Mutating a nanobody against a Paenibacillus LexA domain protein

The target is a LexA repressor DNA-binding domain-containing protein from Paenibacillus.

Target sequence: MKPLSKRQYAALQAIIKLSEDHGYPPTVREIMKEIELTSSSTVQVLLDKLEAKGYIKREGKTPRALTVLIRA

Starting nanobody: QVQLVETGGGLVQAGGSLRLSCAASGNLSNILQTGWYRQAPGKQRELVAAIIGRSFKVYADSVQGRFTISRDNAKNAVYLQMNSLTPEDTAVYFCNAMILISVESPEIEDYWGQGTQVTVSS

Predicted complex (target, then binder):
Amino acid sequence: MKPLSKRQYAALQAIIKLSEDHGYPPTVREIMKEIELTSSSTVQVLLDKLEAKGYIKREGKTPRALTVLIRA
Amino acid sequence: QVQLVETGGGLVQAGGSLRLSCAASGNLSNILQTGWYRQAPGKQRELVAAIIGRSFKVYADSVQGRFTISRDNAKNAVYLQMNSLTPEDTAVYFCNAMILISVESPEIEDYWGQGTQVTVSS
């Protein structure tokens, strides 16, 4: 169990919601719009922290390389 | 507290089918993800299939097209339909849930079942 900041949790919730709504993972830009951030670097840092904590995984460098995963 | 109990494992011949069930009880109001993992002897536990949020399904490449995950919200149950089984599917299968346990200071916890053995003979 690892606590999340409110902003990290908001990013995780956005990823889940957008994945459900679309049927495929969101891009960084779509996450930015959902949680109302204007900086892609800020969102990238949030994603880095979520991945380090095991809540997401990123495969490759495509815009939709993101997925929500429980630690394998 | 959440408890997960798997059923439906057993011995089956190659080419056969099994349906695994995972019954969930306890405080289920904030489930973020449910899924199935498996672990074969001497191997790491691996994701088989998951439902993320309400309806977004993901599958491991090795099971895509053969396995189907589903959920019955009325029964608080998650299922894994396994078709066209091969000996390489032999493993202990675990049900898992990722649950939000605190909203104000967000905390997420994993719950695991005890596992059910699936053995596929040639």

All structures and binding outcomes here are computed predictions, not measurements.

The first mutant has tyrosine in place of the nanobody's Phe56, in CDR2, and isoleucine in place of Met98, in CDR3 (numbering is sequential along each chain). Predicted binding is essentially unchanged, so the starting sequence remains the working design. Tyr56 keeps the target's Ser19, Gly23 and Tyr24 but loses Glu20 and Pro25, while Ile98 keeps target Ile70 but loses Tyr55. New packing between binder Ile108 and target Tyr9 may compensate.

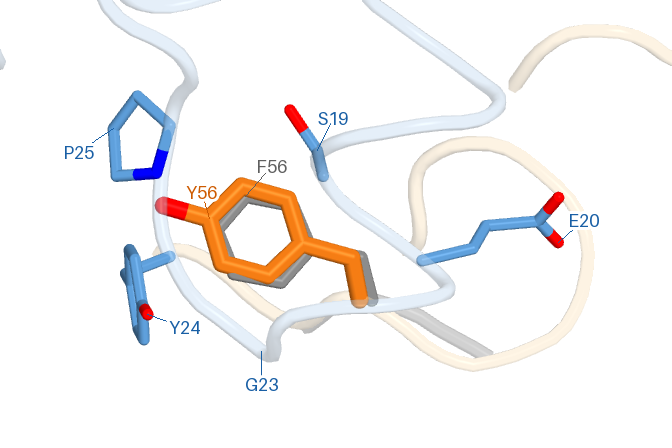
Tyrosine (orange) in place of Phe56 (gray), with target Ser19, Glu20, Gly23, Tyr24 and Pro25 in blue. Only one of the repeated predictions is pictured each time, with dashes for its possible hydrogen bonds; the text counts only contacts that most of the models share.

Tyrosine in place of Leu32, with aspartates in place of Arg54 and Leu100, is predicted to diminish binding. The leucines originally rest on target Ile16 and Tyr9, respectively, and Arg54 forms a salt bridge with target Glu20. The mutant cannot be placed reliably, but repulsion between Asp54 and that glutamate is one plausible cost.

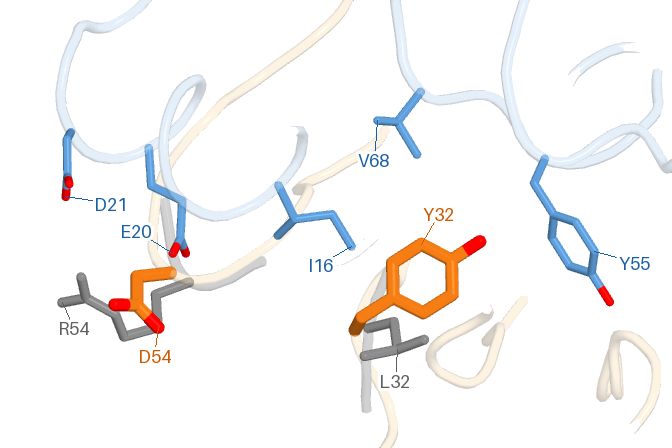
Tyrosine and aspartate in place of Leu32 and Arg54, overlaid on the earlier pose near target Ile16 and Glu20.

Valine in place of Ile52, asparagine in place of Gly53 and tyrosine in place of Asp110 are together expected to reduce affinity. Ile52 lies against target Ile16 and Val68, and Asp110 pairs with target Arg71. The new arrangement is uncertain, though less hydrophobic contact, crowding at position 53 or the lost charge could each contribute.

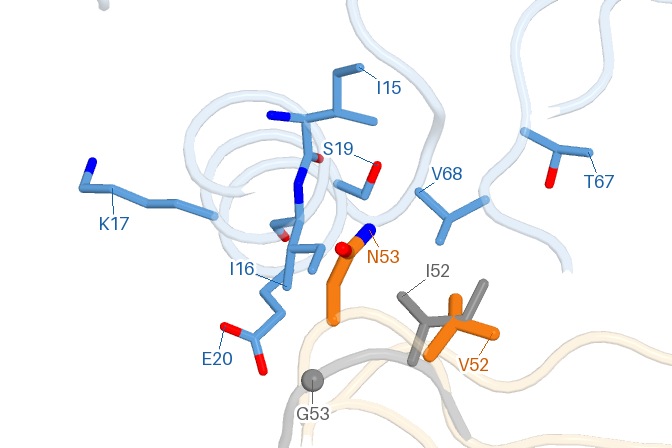
Valine and asparagine in place of Ile52 and Gly53, overlaid on the earlier pose near target Ile16, Glu20 and Val68.

With methionine in place of Leu32, threonine in place of Val58 and histidine in place of Glu107, predicted binding is reduced. Leu32 and Glu107 contact target Ile16 and Met1, while Val58 only grazes target Thr67. Without a dependable model of the mutant, the contacts do not identify the cause.

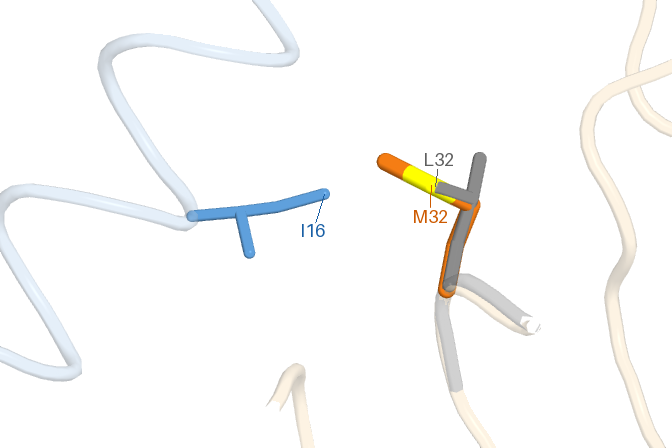
Methionine in place of Leu32, superimposed on the earlier pose beside target Ile16.

A mutant with leucine in place of Gly53 is predicted to bind more weakly. This CDR2 glycine sits just within reach of target Ile16 and Glu20. No clear binding mode emerges for the mutant; a side chain may crowd the site or strain a turn that needs glycine's flexibility.

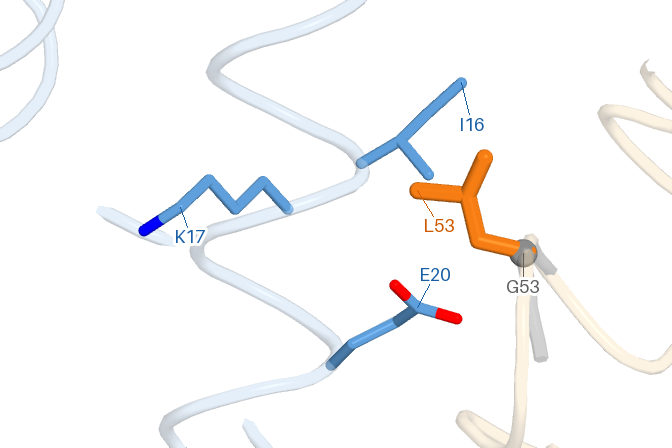
Leucine in place of Gly53, laid onto the earlier pose with target Ile16, Lys17 and Glu20.

Leucine in place of Met98 and phenylalanine in place of Leu100 are predicted to diminish binding. Met98 lies against target Tyr55 and Ile70, and Leu100 against target Tyr9. Both replacements are hydrophobic, so shape may be the difficulty, although their contacts are uncertain.

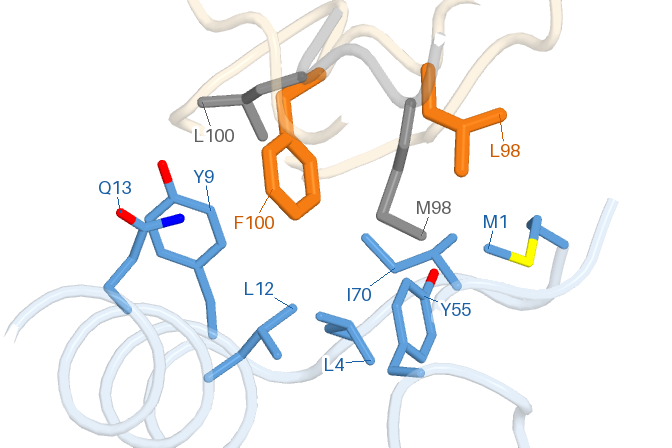
Leucine and phenylalanine in place of Met98 and Leu100, near target Tyr9, Tyr55 and Ile70.

Threonine in place of Ser55, tyrosine in place of Phe56 and valine in place of Pro106 are predicted to boost binding, and this becomes the working design. Thr55 retains the backbone hydrogen bond to target Glu20, and Tyr56 covers the same target patch as phenylalanine, except Pro25. Val106 loses proline's backbone hydrogen bond with target Leu4 in this model but packs against Leu4 and Lys6 as well as Tyr9. Nearby, the backbones of binder Val103 and Glu104 gain hydrogen bonds to target Lys6, and binder Ile108 reaches target Tyr9. This suggests a better-seated CDR3, though no single mutation can take the credit.

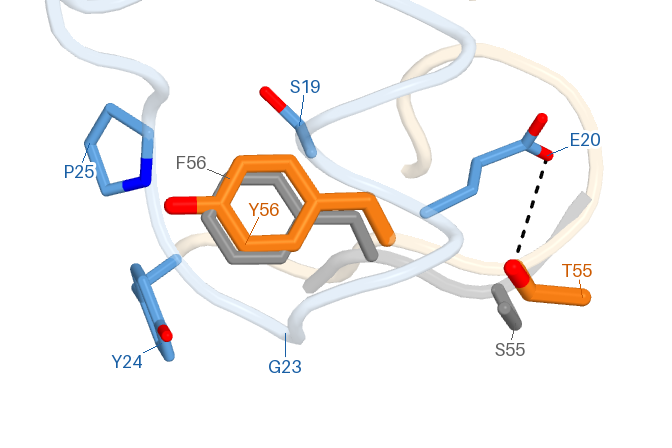
Threonine and tyrosine in place of Ser55 and Phe56, with target Ser19, Glu20 and Tyr24.

Serine in place of Gly53, valine in place of Thr55 and leucine in place of Glu109 are expected to reduce affinity sharply. Beforehand, Gly53 and Thr55 both sit by target Glu20, and Glu109 brushes target Met1. The mutant's placement is unreliable, but filling the glycine position and removing a hydroxyl near the glutamate could both hurt.

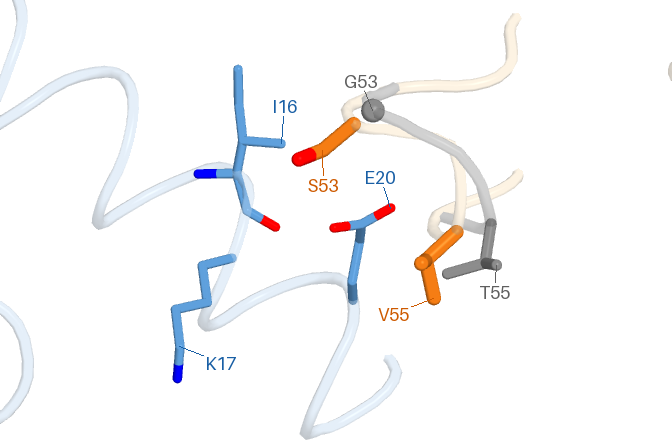
Serine and valine in place of Gly53 and Thr55, overlaid on the earlier pose near target Ile16, Lys17 and Glu20.

With valine in place of Ile108, predicted binding is greatly reduced. Ile108 packs against the target's Tyr9 and Tyr55, whereas the valine mutant has no well-defined docking. Only one carbon is removed, which suggests that CDR3 depends on a close fit to these rings.

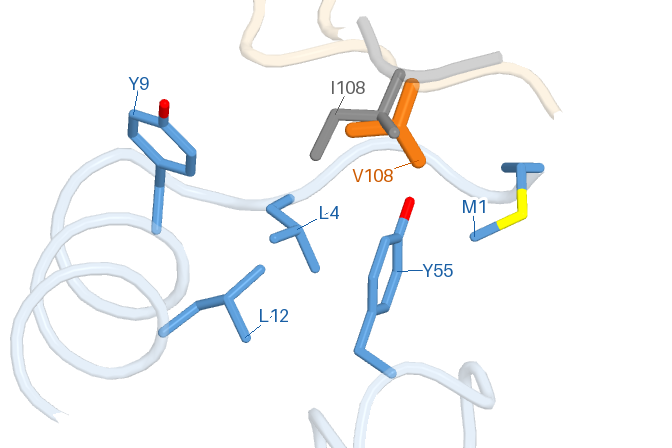
Valine in place of Ile108, laid onto the earlier pose among target Leu4, Tyr9 and Tyr55.

With tyrosine in place of Thr55, the modelled interface deteriorates. The tyrosine rests against target Glu20, but the backbone hydrogen bond to that residue disappears. Packing seems a poor substitute for a polar bond to this acidic residue.

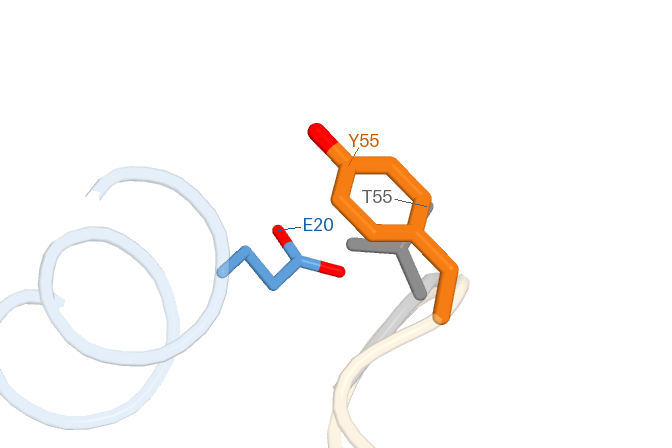
Tyrosine in place of Thr55, beside target Glu20.

Valine in place of Gly53 is predicted to diminish binding severely. The mutant cannot be positioned with confidence, and a branched side chain probably fits badly where glycine skims target Ile16 and Glu20. The mutants carrying asparagine, leucine or serine here agree with a need for glycine.

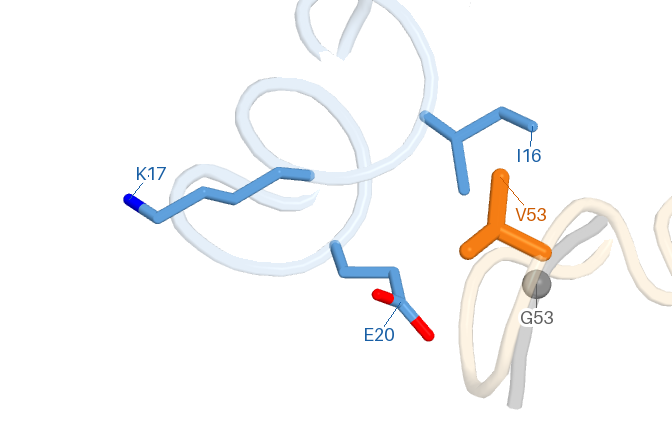
Valine in place of Gly53, superimposed on the earlier pose with target Ile16, Lys17 and Glu20.

Isoleucine in place of Met98, now on its own, is expected to enhance affinity and joins the working design. The side chain trades target Tyr55 and Ile70 for Met1, and the binder's framework Tyr37 also loses target Ile70. These contacts do not readily explain the gain. The same mutation was part of the neutral first mutant, so its value may depend on the surrounding sequence.

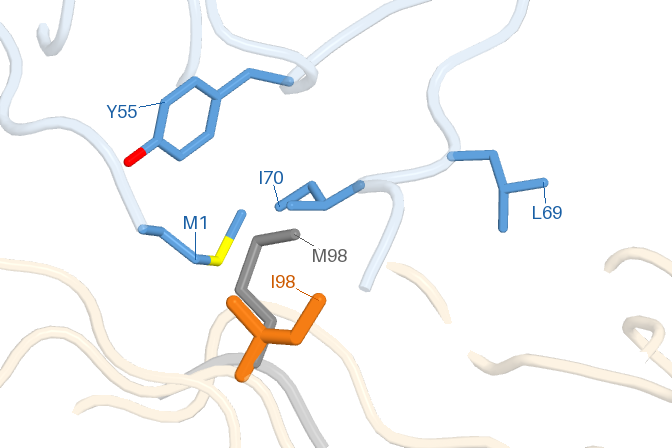
Isoleucine in place of Met98, with target Met1, Tyr55, Leu69 and Ile70.

A mutant with serine in place of Gln33 and threonine in place of Ser105 is predicted to bind far more tightly, and both mutations are carried forward. In CDR1, Gln33 touches target Leu69 and Ile70 and hydrogen-bonds to the latter's backbone; Ser33 keeps only Leu69. Meanwhile, the binder's framework Tyr37 and Arg45 gain hydrogen bonds to the backbone of target Arg71, with Tyr37 also packing against it. Thr105, like serine, merely brushes target Pro3 and Leu4. A smaller residue 33 may let the target's C-terminus approach the framework, but the two mutations are not tested separately.

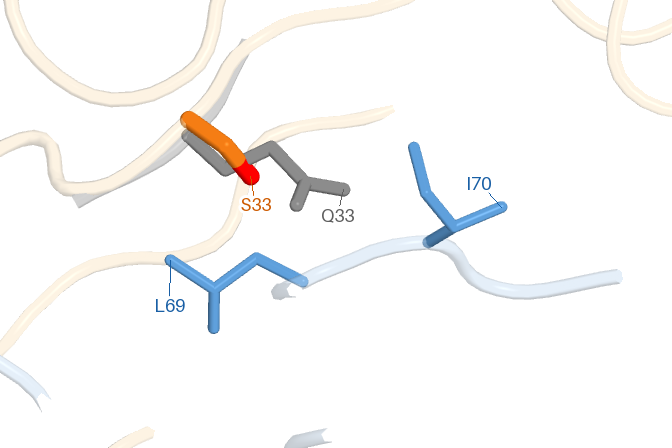
Serine in place of Gln33, beside target Leu69 and Ile70.

With phenylalanine in place of Tyr56 and leucine in place of Asp110, predicted binding is greatly reduced. Tyr56 covers the patch around target Tyr24, while Asp110 touches target Met1 and forms the salt bridge with Arg71. The new contacts are uncertain. Since phenylalanine fitted in the starting design, the lost charge is the likelier, though unproven, cause.

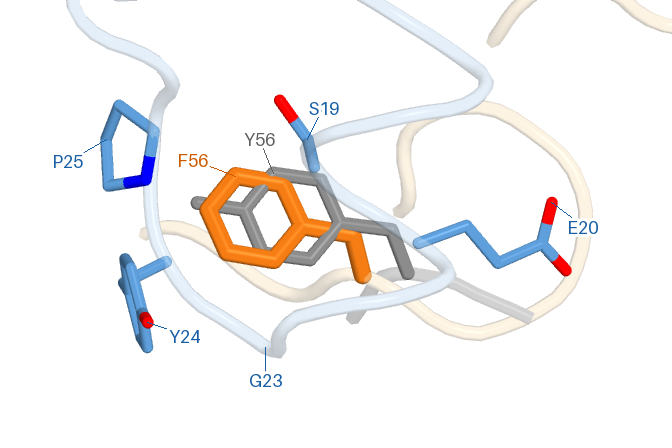
Phenylalanine in place of Tyr56, with target Ser19, Glu20, Gly23, Tyr24 and Pro25.

Arginine in place of Leu32 is expected to reduce affinity markedly. By now the leucine makes only glancing contact with target Tyr9, Gln13 and Leu69. The mutant's geometry is doubtful, but a long, charged side chain may be hard to accommodate in this partly hydrophobic space.

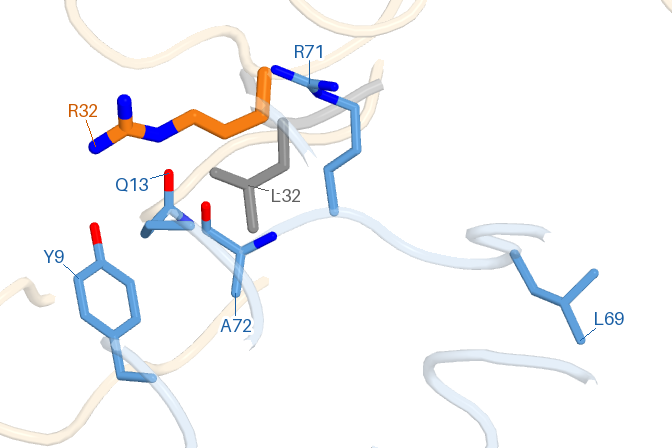
Arginine in place of Leu32, near target Tyr9, Gln13, Leu69 and Arg71.

Tyrosine in place of Thr105 is predicted to diminish binding greatly. Threonine hardly meets target Pro3 and Leu4, and the mutant gives no trustworthy complex, so the contacts leave this loss unexplained. The ring might alter the conformation of CDR3.

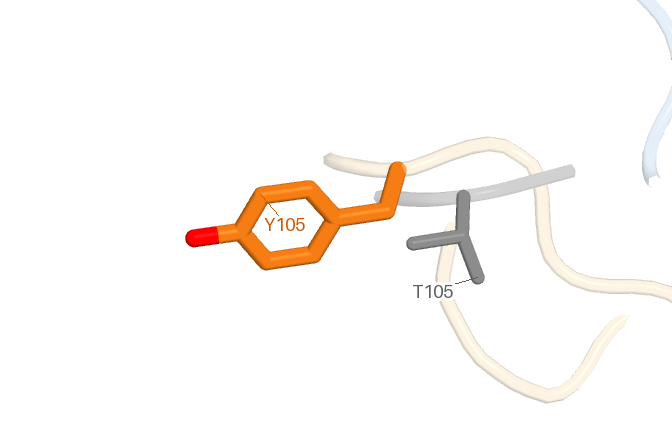
Tyrosine in place of Thr105, with no target residue close enough to draw.

With tryptophan in place of Ile52, the nanobody is predicted to bind much more weakly. Ile52 nestles against target Ile16, Val68 and Leu69. Where the indole would sit is unclear, but it is probably too large for this aliphatic patch.

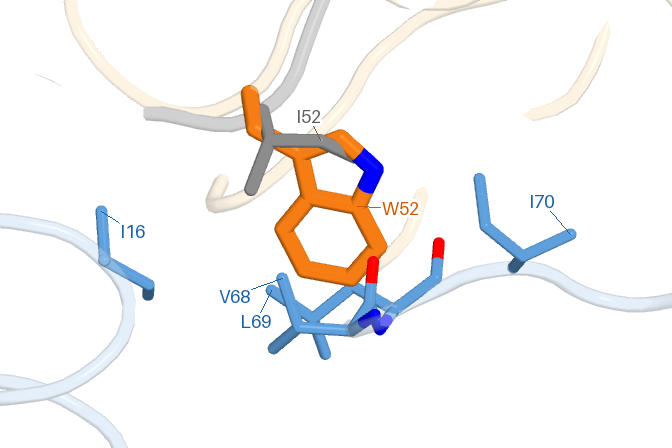
Tryptophan in place of Ile52, overlaid on the earlier pose with target Ile16, Val68 and Leu69.

Aspartate in place of Arg54, alone this time, is expected to reduce affinity steeply. In the working design, Arg54 bonds to target Glu20 only through its backbone, which aspartate could also do. Yet no convincing complex results, suggesting that a negative charge beside the glutamate is poorly tolerated.

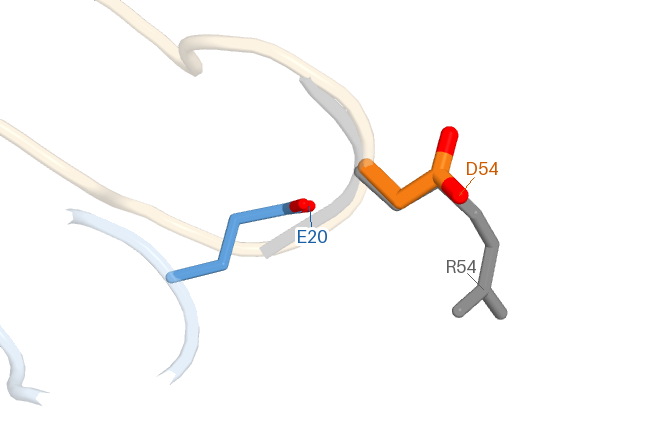
Aspartate in place of Arg54, laid onto the earlier pose beside target Glu20.

With serine in place of Tyr56, predicted binding is much reduced. The ring spans target Ser19, Glu20, Gly23 and Tyr24. Serine's placement is uncertain, but it is presumably too small to cover that surface.

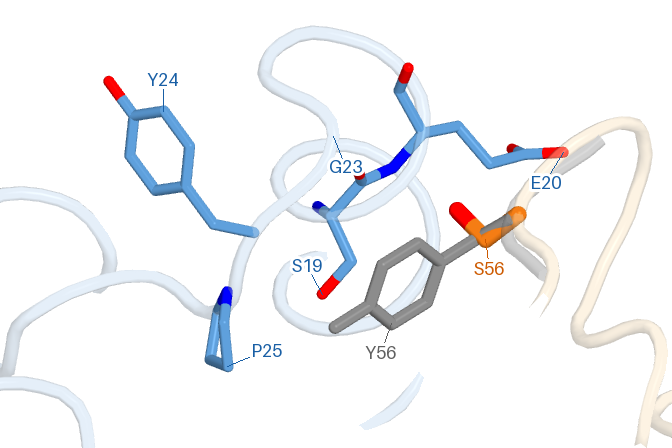
Serine in place of Tyr56, superimposed on the earlier pose with target Ser19, Glu20, Gly23 and Tyr24.

The best design overall carries Ser33, Thr55, Tyr56, Ile98, Thr105 and Val106. Its interface is modelled with confidence, and it is predicted to bind far more tightly than the starting nanobody.

Final sequence: QVQLVETGGGLVQAGGSLRLSCAASGNLSNILSTGWYRQAPGKQRELVAAIIGRTYKVYADSVQGRFTISRDNAKNAVYLQMNSLTPEDTAVYFCNAIILISVETVEIEDYWGQGTQVTVSS

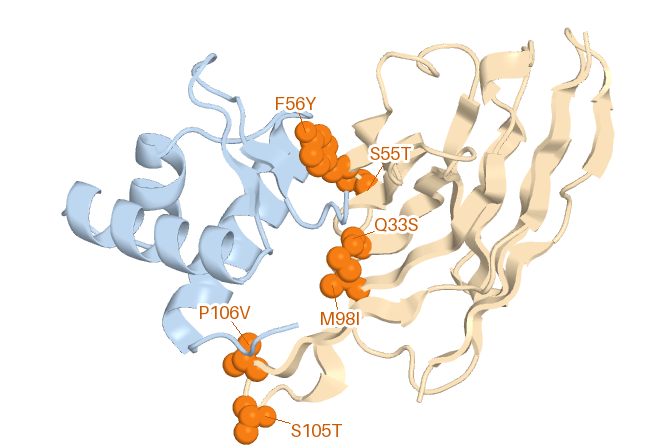
The whole final complex, with the target pale blue, the binder pale orange and the side chains that differ from the start as orange spheres.

The predictions favor a binder that engages three parts of this target. Around the target's Ile16, Glu20 and Tyr24, they favor a CDR2 with a medium aliphatic residue at 52, glycine at 53 and an aromatic ring at 56. Binder Arg54 and Thr55 hold the glutamate through backbone hydrogen bonds, joined in the final model by threonine's hydroxyl.

Along the target's N-terminus and Tyr9, they favor aliphatic CDR3 side chains: Ile98, Leu100, Val106 and a full-sized Ile108. The loop's backbone bonds to target Met1, Leu4 and Lys6 in the final model. At the target's C-terminus, they favor an acidic binder residue 110 to pair with target Arg71, framework Tyr37 and Arg45 to bond to its backbone, and probably a small residue at binder position 33.

In the binder, the predictions argue against any side chain at 53, an acid at 54, arginine at 32, large rings at 52, 55 or 105, and trimming residue 56 to serine or 108 to valine. Positions 32, 53 and 105 make little contact with the target, yet a single mutation at any of them can greatly reduce predicted binding.